Designing a minibinder against an EthD domain-containing protein

The target is an EthD domain-containing protein from Nocardiaceae.

Target sequence: MTAKRLMLLATYNISKDRTEEEYDEFCREVDTPFYNSIPGVVRYSNWKVVEENLGSVGFKYIDFIVVEGDEPFKMFEDNQKIKDFIVKWEEQWAEFGTDEQYLGKNYQIVKLEEVAAPD

Starting binder sequence: SLNFKTPEEMARFLEEIKGKATLEELKAMFKEAEEEYEAYRAAGDTSEEGERKGELARKLYAQLMRKAREAAQ

Modelled complex:
């Protein structure tokens, strides 16, 4: 019996007060080491949109976090280090939300179940 | 309008309202701080006052987001 493997995918933009270069450095030096050090995280990676071929997605960044365990997404509710890190990220990097949504216009969180993967 | 003489005064205010301000109160404070900060940006004003307003807006936004997530649960 294999551990349950799930993924959280986030799409977003960063604050207009920040540069891509600043965020790239944050991702390399702080963000990916932080998440990849957490028990239950299989792989965390940050991705930047470099080209849109059909239509416009409206976001520049996508984060992927693969987690495993009995209730793998529960770490986002229960792990205080993760919760504190998210608050600091919102303070330093987040594009401001508008209107009733409180999130940036193109901010989405998707929870995914793995259907198939290579060994 | 929220104006603070020192960063310490702002930090005390933010801590004081943490967990106590309602979603609507946070939304209103954030919107005002954002609009004021945007005025500094549009003017090219890099003063400490402008930077403090930007920091206020960002910290209010983070509290707003936290409150919104809690309400959605």
């Amino acid at each position: 019996m294999t551990a349950k493997r799930l993924m959280l995918l986030a799409t977003y933009n960063i604050s207009k007060d920040r540069t891509e270069e600043e965020y790239d450095e944050f991702c390399r030096e702080v963000d990916t080491p932080f998440y990849n050090s957490i028990p239950g995280v299989v792989r965390y990676s940050n991705w930047k949109v470099v080209e849109e071929n059909l239509g416009s997605v409206g976001f520049k960044y996508i984060d992927f976090i693969v987690v495993e365990g009995d209730e793998p997404f529960k770490m986002f509710e229960d792990n205080q280090k993760i919760k504190d890190f998210i608050v600091k990220w919102e303070e330093q990097w987040a594009e401001f939300g508008t209107d009733e949504q409180y999130l940036g216009k193109n901010y989405q969180i998707v929870k995914l179940e793995e259907v198939a993967a290579p060994d | 309008s929220l104006n603070f003489k020192t960063p310490e005064e702002m930090a005390r205010f933010l801590e004081e309202i943490k967990g106590k301000a309602t979603l609507e109160e946070l939304k209103a404070m954030f919107k005002e701080a954002e609009e004021e900060y945007e005025a500094y940006r549009a003017a090219g004003d890099t003063s400490e006052e402008g930077e403090r307003k930007g920091e206020l807006a960002r910290k209010l936004y983070a509290q707003l987001m936290r409150k919104a997530r809690e309400a959605a649960q």

All structures and binding outcomes here are computer predictions, not measurements.

1. Problem: Where does the A57->Q/Y61->G mutant stand against the starting design in predicted binding? Solution: Behind it. On the binder's third helix, A57 touches target F96, while Y61 lies against target A94, F96 and G97 and hydrogen-bonds to the backbone of G97 and Y102. Glycine removes that ring and its hydroxyl, and glutamine may crowd F96. The mutant has no reliable pose, so the start remains the working design.

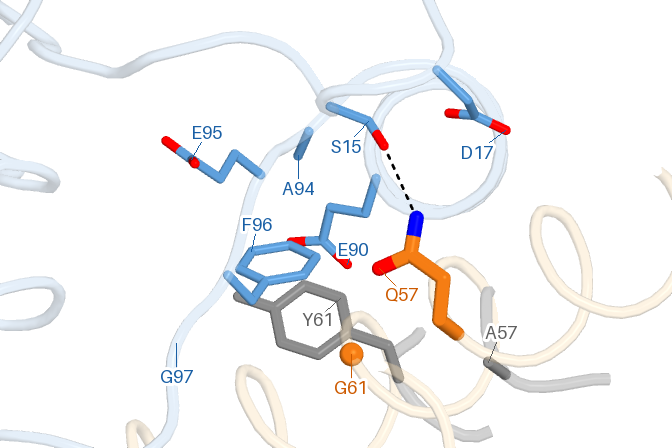
A57->Q/Y61->G near target A94, F96 and G97, with old side chains gray, new ones orange and target residues blue. These views use one predicted model apiece and draw its polar contacts as dashes; a bond that most other predictions lack is treated as absent in the text.

2. Problem: What would you expect A57->Q/Y61->F to do to binding? Solution: It is predicted to weaken it greatly. Phenylalanine keeps the ring of binder Y61 but lacks the hydroxyl that can bond to the target backbone. That loss may matter, though the glutamine at binder position 57 could also be responsible. No dependable placement emerges, and the pair is dropped.

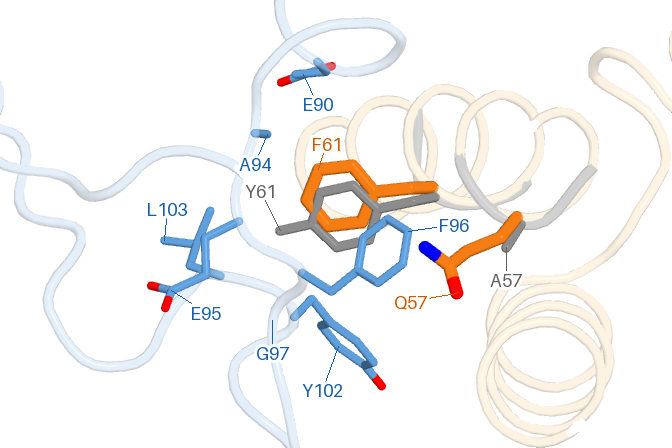
A57->Q/Y61->F overlaid on the earlier pose, beside target F96, G97 and Y102.

3. Problem: Assume R41->D/M65->K is introduced. Is binding predicted to drop? Solution: Yes, steeply. R41, on the binder's second helix, forms a salt bridge with target D17, which aspartate would be expected to repel. M65, on the third helix, rests against target E90, Y102 and L103, and lysine puts a charge on that partly nonpolar patch. With the pose uncertain, the effects cannot be separated. Neither substitution is kept.

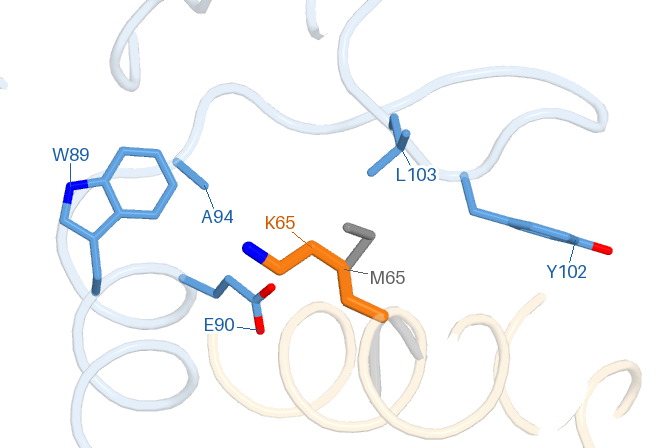
M65->K overlaid on the earlier pose, near target E90, Y102 and L103.

4. Problem: Would Y61->I/M65->Y tighten or loosen the modelled grip on the target? Solution: Loosen it considerably. Isoleucine at binder position 61 cannot make the tyrosine's side-chain hydrogen bonds, and a rigid ring at 65 may fit poorly where flexible methionine meets target E90, Y102 and L103. The mutant cannot be placed with confidence, and the working design stands.

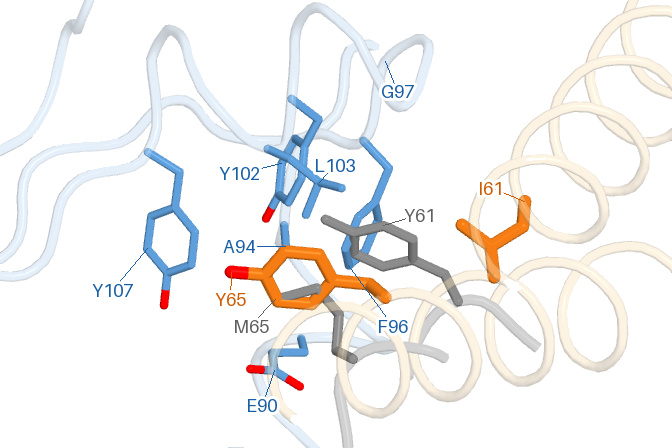
Y61->I/M65->Y with target E90, F96, Y102 and L103.

5. Problem: Is the A57->H/L64->I mutant predicted to bind worse? Solution: Yes, worse. Histidine adds a ring where the binder's small A57 meets target F96. Binder L64 touches target Y102, and isoleucine branches closer to the backbone, which suits a helix less well. Crowding or altered packing is plausible, but there is no trustworthy pose to confirm either. Both are set aside.

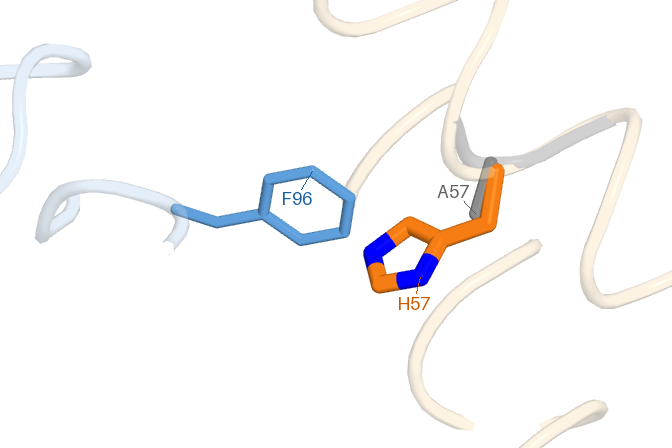
A57->H beside target F96.

6. Problem: Where does E34->R/L64->M stand against the working design in predicted binding? Solution: Ahead of it. On the binder's second helix, R34 keeps the glutamate's contact with target F96 and adds a hydrogen bond to the backbone of target G97. A positive side chain probably suits this acidic loop, which includes E95 and D99. Binder M64 touches target Y102 as leucine does. Elsewhere, binder Q73 gains contact with target E77, and binder E38 loses its salt bridge to target K16. The substitutions share the credit, and this mutant becomes the working design.

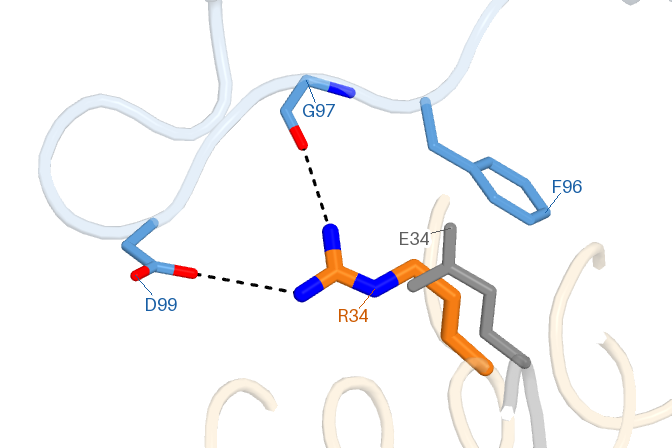
E34->R with target F96, G97 and D99.

7. Problem: What do you expect K27->P/A57->G to do to binding? Solution: The prediction is a severe weakening. Binder K27 touches target Y102 and binder A57 touches target F96, but neither replacement holds a lasting contact. Proline and glycine also tend to destabilize helices. Binder R34 trades its bond to target G97 for a salt bridge with D17, suggesting a shifted pose, and binder Y37 and Q73 lose their links to target D17 and E77. The pair is discarded.

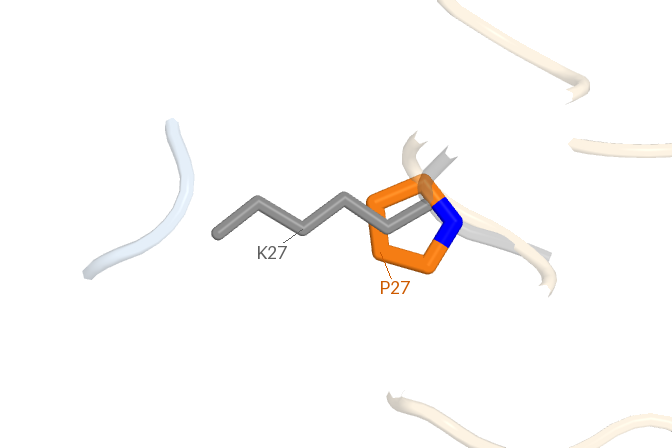
K27->P with the old binder overlaid on the new pose, and no target residue near enough to draw.

8. Problem: Suppose K27->E/R58->I is made. Does predicted binding fall? Solution: Yes, a long way. R58, on the binder's third helix, pairs with target D17 and lies against E91 and F96. Isoleucine offers neither its reach nor its charge. Glutamate at binder position 27, by target Y102, brings a negative charge toward an already acidic loop. Both could hurt, and no reliable pose results. The working design is unchanged.

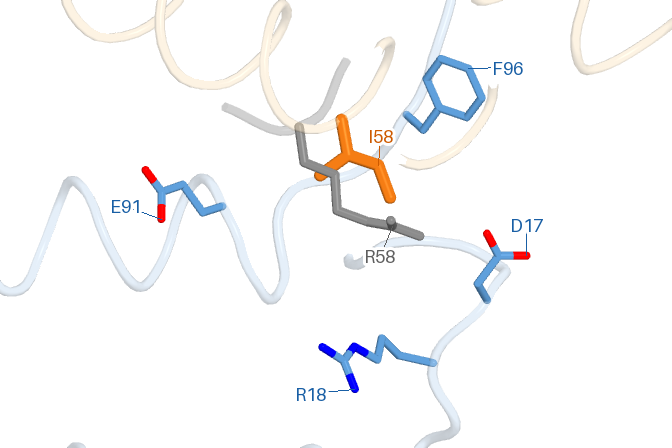
R58->I with target D17, R18, E91 and F96.

9. Problem: Would A57->P/Y61->E tighten or loosen the predicted hold? Solution: Loosen it sharply. Proline probably distorts the binder's third helix just where it meets target F96. In the working design, binder Y61 lies against target E90, A94 and F96, so glutamate replaces an aromatic surface with a charge likely to repel E90. The mutant's placement is unresolved, and it is not kept.

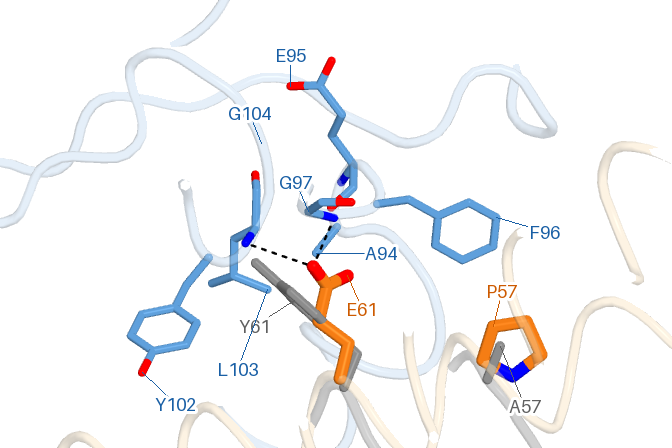
A57->P/Y61->E near target A94, E95, F96 and G97.

10. Problem: Is R34->K/Y61->D expected to bind the target worse? Solution: Yes, much worse. Lysine preserves the charge of binder R34 but may not reproduce its bond to the target's G97 backbone. Aspartate at binder position 61 is short and acidic, an unlikely substitute for a ring against target E90, A94 and F96. No convincing pose is found, so R34 and Y61 stay.

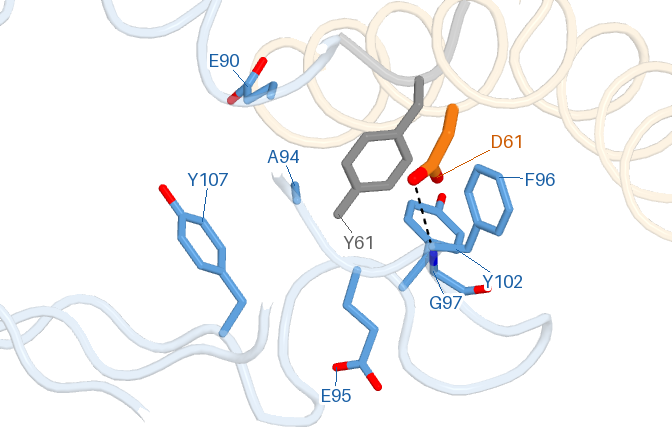
Y61->D with target E90, A94, F96 and G97.

11. Problem: How does Y37->A/R66->H compare with the working design in predicted binding? Solution: It falls behind. Alanine on the binder's second helix gives up the hydrogen bond from Y37 to target D17, while histidine on the third keeps the contact of R66 with target V87. Binder R58 gains bonds to the backbone of target E90 and A94, but binder M65 loses touch with target Y107. The missing tyrosine is a plausible cause, although it is not tested alone. Neither substitution carries forward.

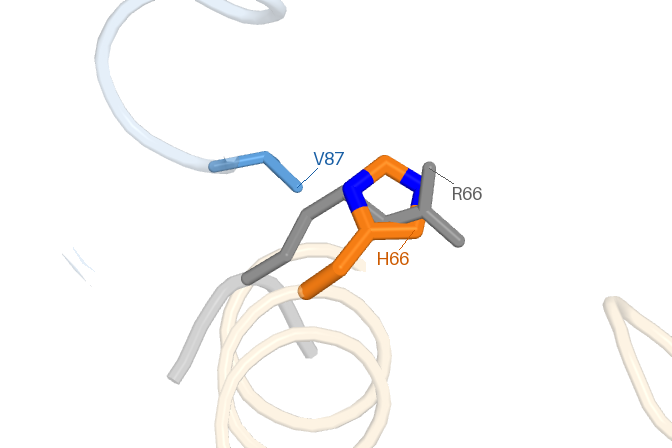
R66->H beside target V87.

12. Problem: What effect would you expect from G54->K/M65->R? Solution: Binding is predicted to strengthen greatly. Binder G54 has no stable contact, whereas K54 reaches target D17. Binder R65 gives up methionine's contact with target Y102 but still lies against E90, L103 and Y107. It adds a salt bridge to E90 and hydrogen bonds to Y107 and the L103 backbone. Arginine's broad, charged tip seems well matched here, although the failed lysine mutant also carries R41->D and offers no clean comparison.
Elsewhere, binder K31 gains a salt bridge with target D99 and binder R34 touches target T98. Binder R58 is no longer close to the like-charged target R18, while binder K59 loses its salt bridge to target E91. The gain belongs to the pair, and both substitutions enter the working design.

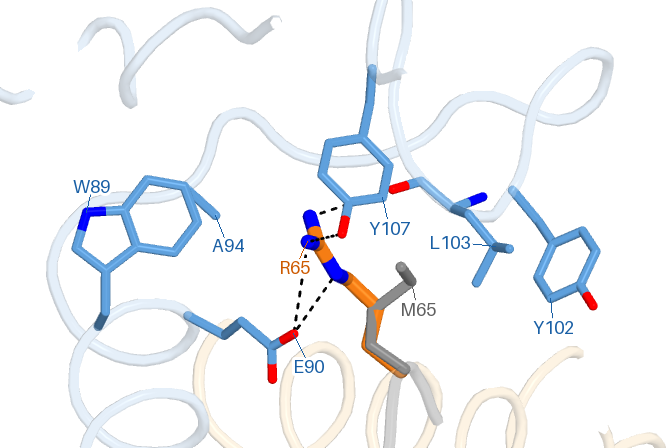
M65->R with target E90, Y102, L103 and Y107.

13. Problem: Assume K27->R/R58->K is introduced. Is binding predicted to drop? Solution: Yes, heavily, even though both charges are preserved. Binder R58 now hydrogen-bonds to the backbone of target E90, E91 and A94, a network that lysine's smaller tip probably cannot span. Arginine at binder position 27 might also disturb the contact with target Y102. The pose is too uncertain to tell, and both are rejected.

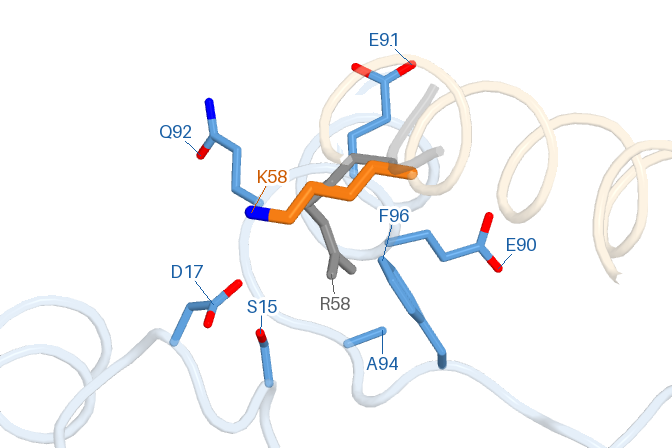
R58->K with target E90, E91, A94 and F96.

14. Problem: Would R58->V/A62->R tighten or loosen the modelled grip? Solution: Loosen it a great deal. Valine cannot supply the backbone bonds of binder R58. Binder A62 sits against target E90 and E91, where arginine looks attractive by charge but may have too little room. No credible pose appears, and the working design stays.

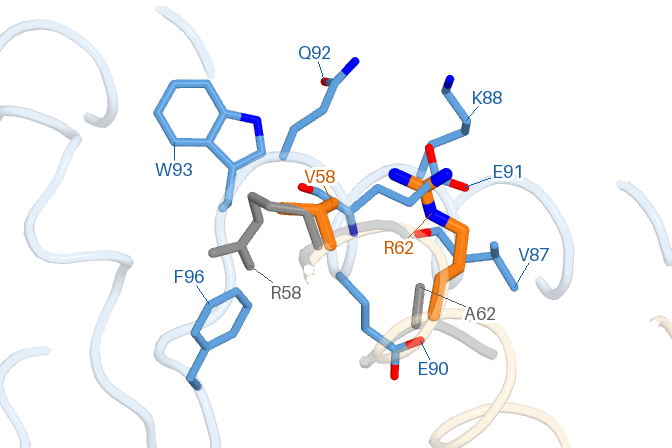
R58->V/A62->R overlaid on the earlier pose, near target E90, E91 and F96.

15. Problem: Is the R58->F/Q73->R mutant predicted to bind worse? Solution: Yes, far worse. Binder F58 still touches target E91 and F96 and also reaches S15, but the arginine's backbone bonds are gone. At the binder's tip, R73 keeps the contact with target E77. Binder R41 loses its hold on target K16, and binder K31 packs less against target D99. Packing at position 58 apparently cannot replace hydrogen bonding, and the pair is dropped.

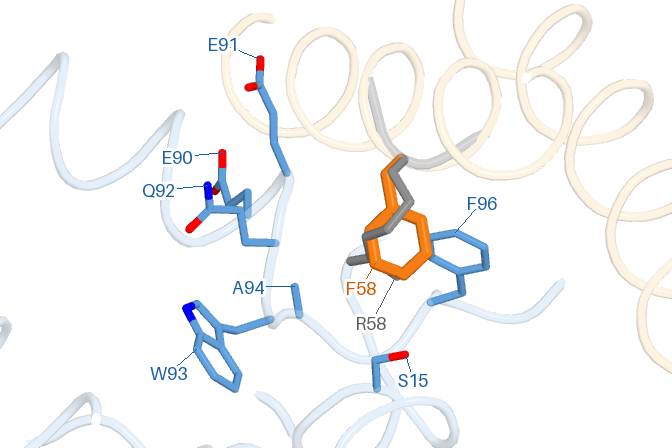
R58->F with target S15, E91, A94 and F96.

16. Problem: Where does K31->I/Y61->I stand against the working design in predicted binding? Solution: Far behind. Isoleucine can make neither the salt bridge from binder K31 to target D99 nor the bonds that binder Y61 now forms with the backbone of target E95, G97 and L103. This loop seems to need polar partners as well as nonpolar cover. The mutant lacks a dependable pose and is set aside.

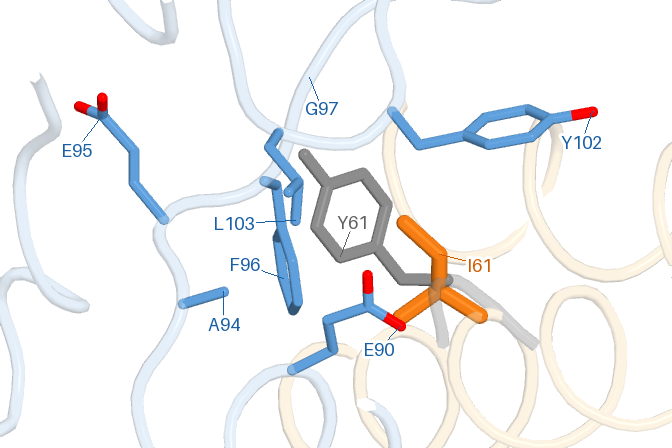
Y61->I with target E95, F96, G97 and L103.

17. Problem: What would you expect R58->Y/R69->N to do to binding? Solution: It is predicted to weaken it substantially. Binder Y58 stays against target E91 and F96 and hydrogen-bonds to S15 and D17, but loses the backbone bonds to E90, E91 and A94. Binder N69 gives up the arginine's salt bridge to target E90. Binder R66 picks up a bridge to E90 and binder Y37 packs against target D17, while binder Y61 loses contact with target G97. The new contacts apparently do not make up for the old, and neither substitution is kept.

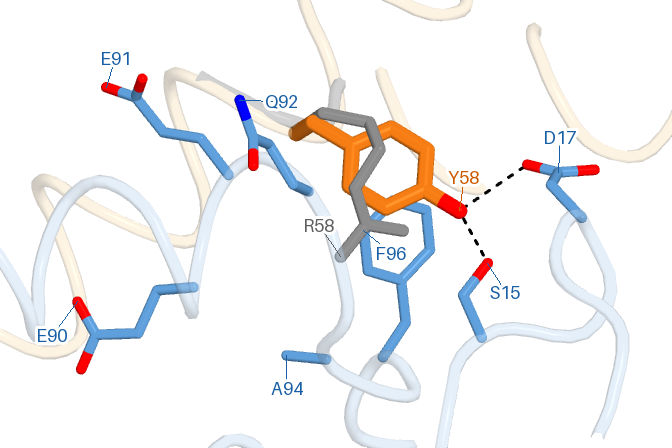
R58->Y with target S15, D17, E91 and F96.

The best design is mutant 12, which carries E34->R/G54->K/L64->M/M65->R relative to the start. It is predicted to bind far better than the start, with a confidently modelled interface.

Final binder sequence: SLNFKTPEEMARFLEEIKGKATLEELKAMFKEAREEYEAYRAAGDTSEEGERKKELARKLYAQMRRKAREAAQ

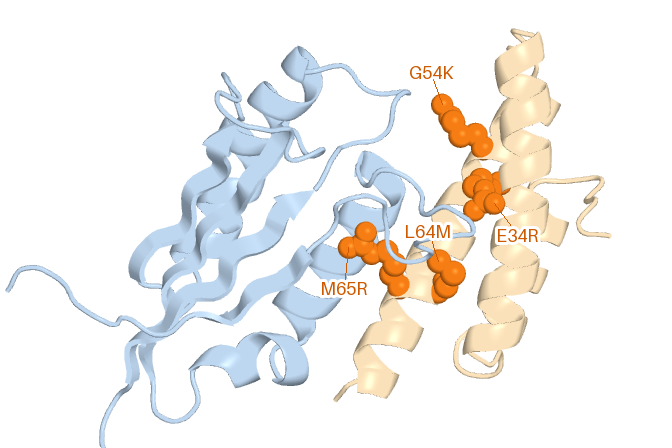
The final complex, with the target pale blue, the binder pale orange and side chains that differ from the start as orange spheres.

The predictions favor a binder that covers target F96 and hydrogen-bonds to the backbone around it. Binder F30, R34, Y37, A57, R58 and Y61 all touch that ring. Tyrosine at binder position 61 and arginine at 58 combine packing with backbone bonds, and every mutant replacing either fares worse. Small alanines appear to suit the close approaches at 57 and 62.

Around this center, the predictions favor long, positive binder side chains facing the target's acids: K31 and R34 toward D99, R41 and K54 toward D17, and R65 and R69 toward E90. Binder R65 also bonds to target L103 and Y107, binder Y37 bonds to target D17, and binder K27 and M64 cover target Y102.

They argue against acidic binder residues at 27, 41 or 61, proline or glycine at helical contacts, extra bulk at 57 or 62, and any replacement at 58 or 61 that gives up the backbone bonds. Because substitutions are always tested in pairs, each single-position preference remains an inference.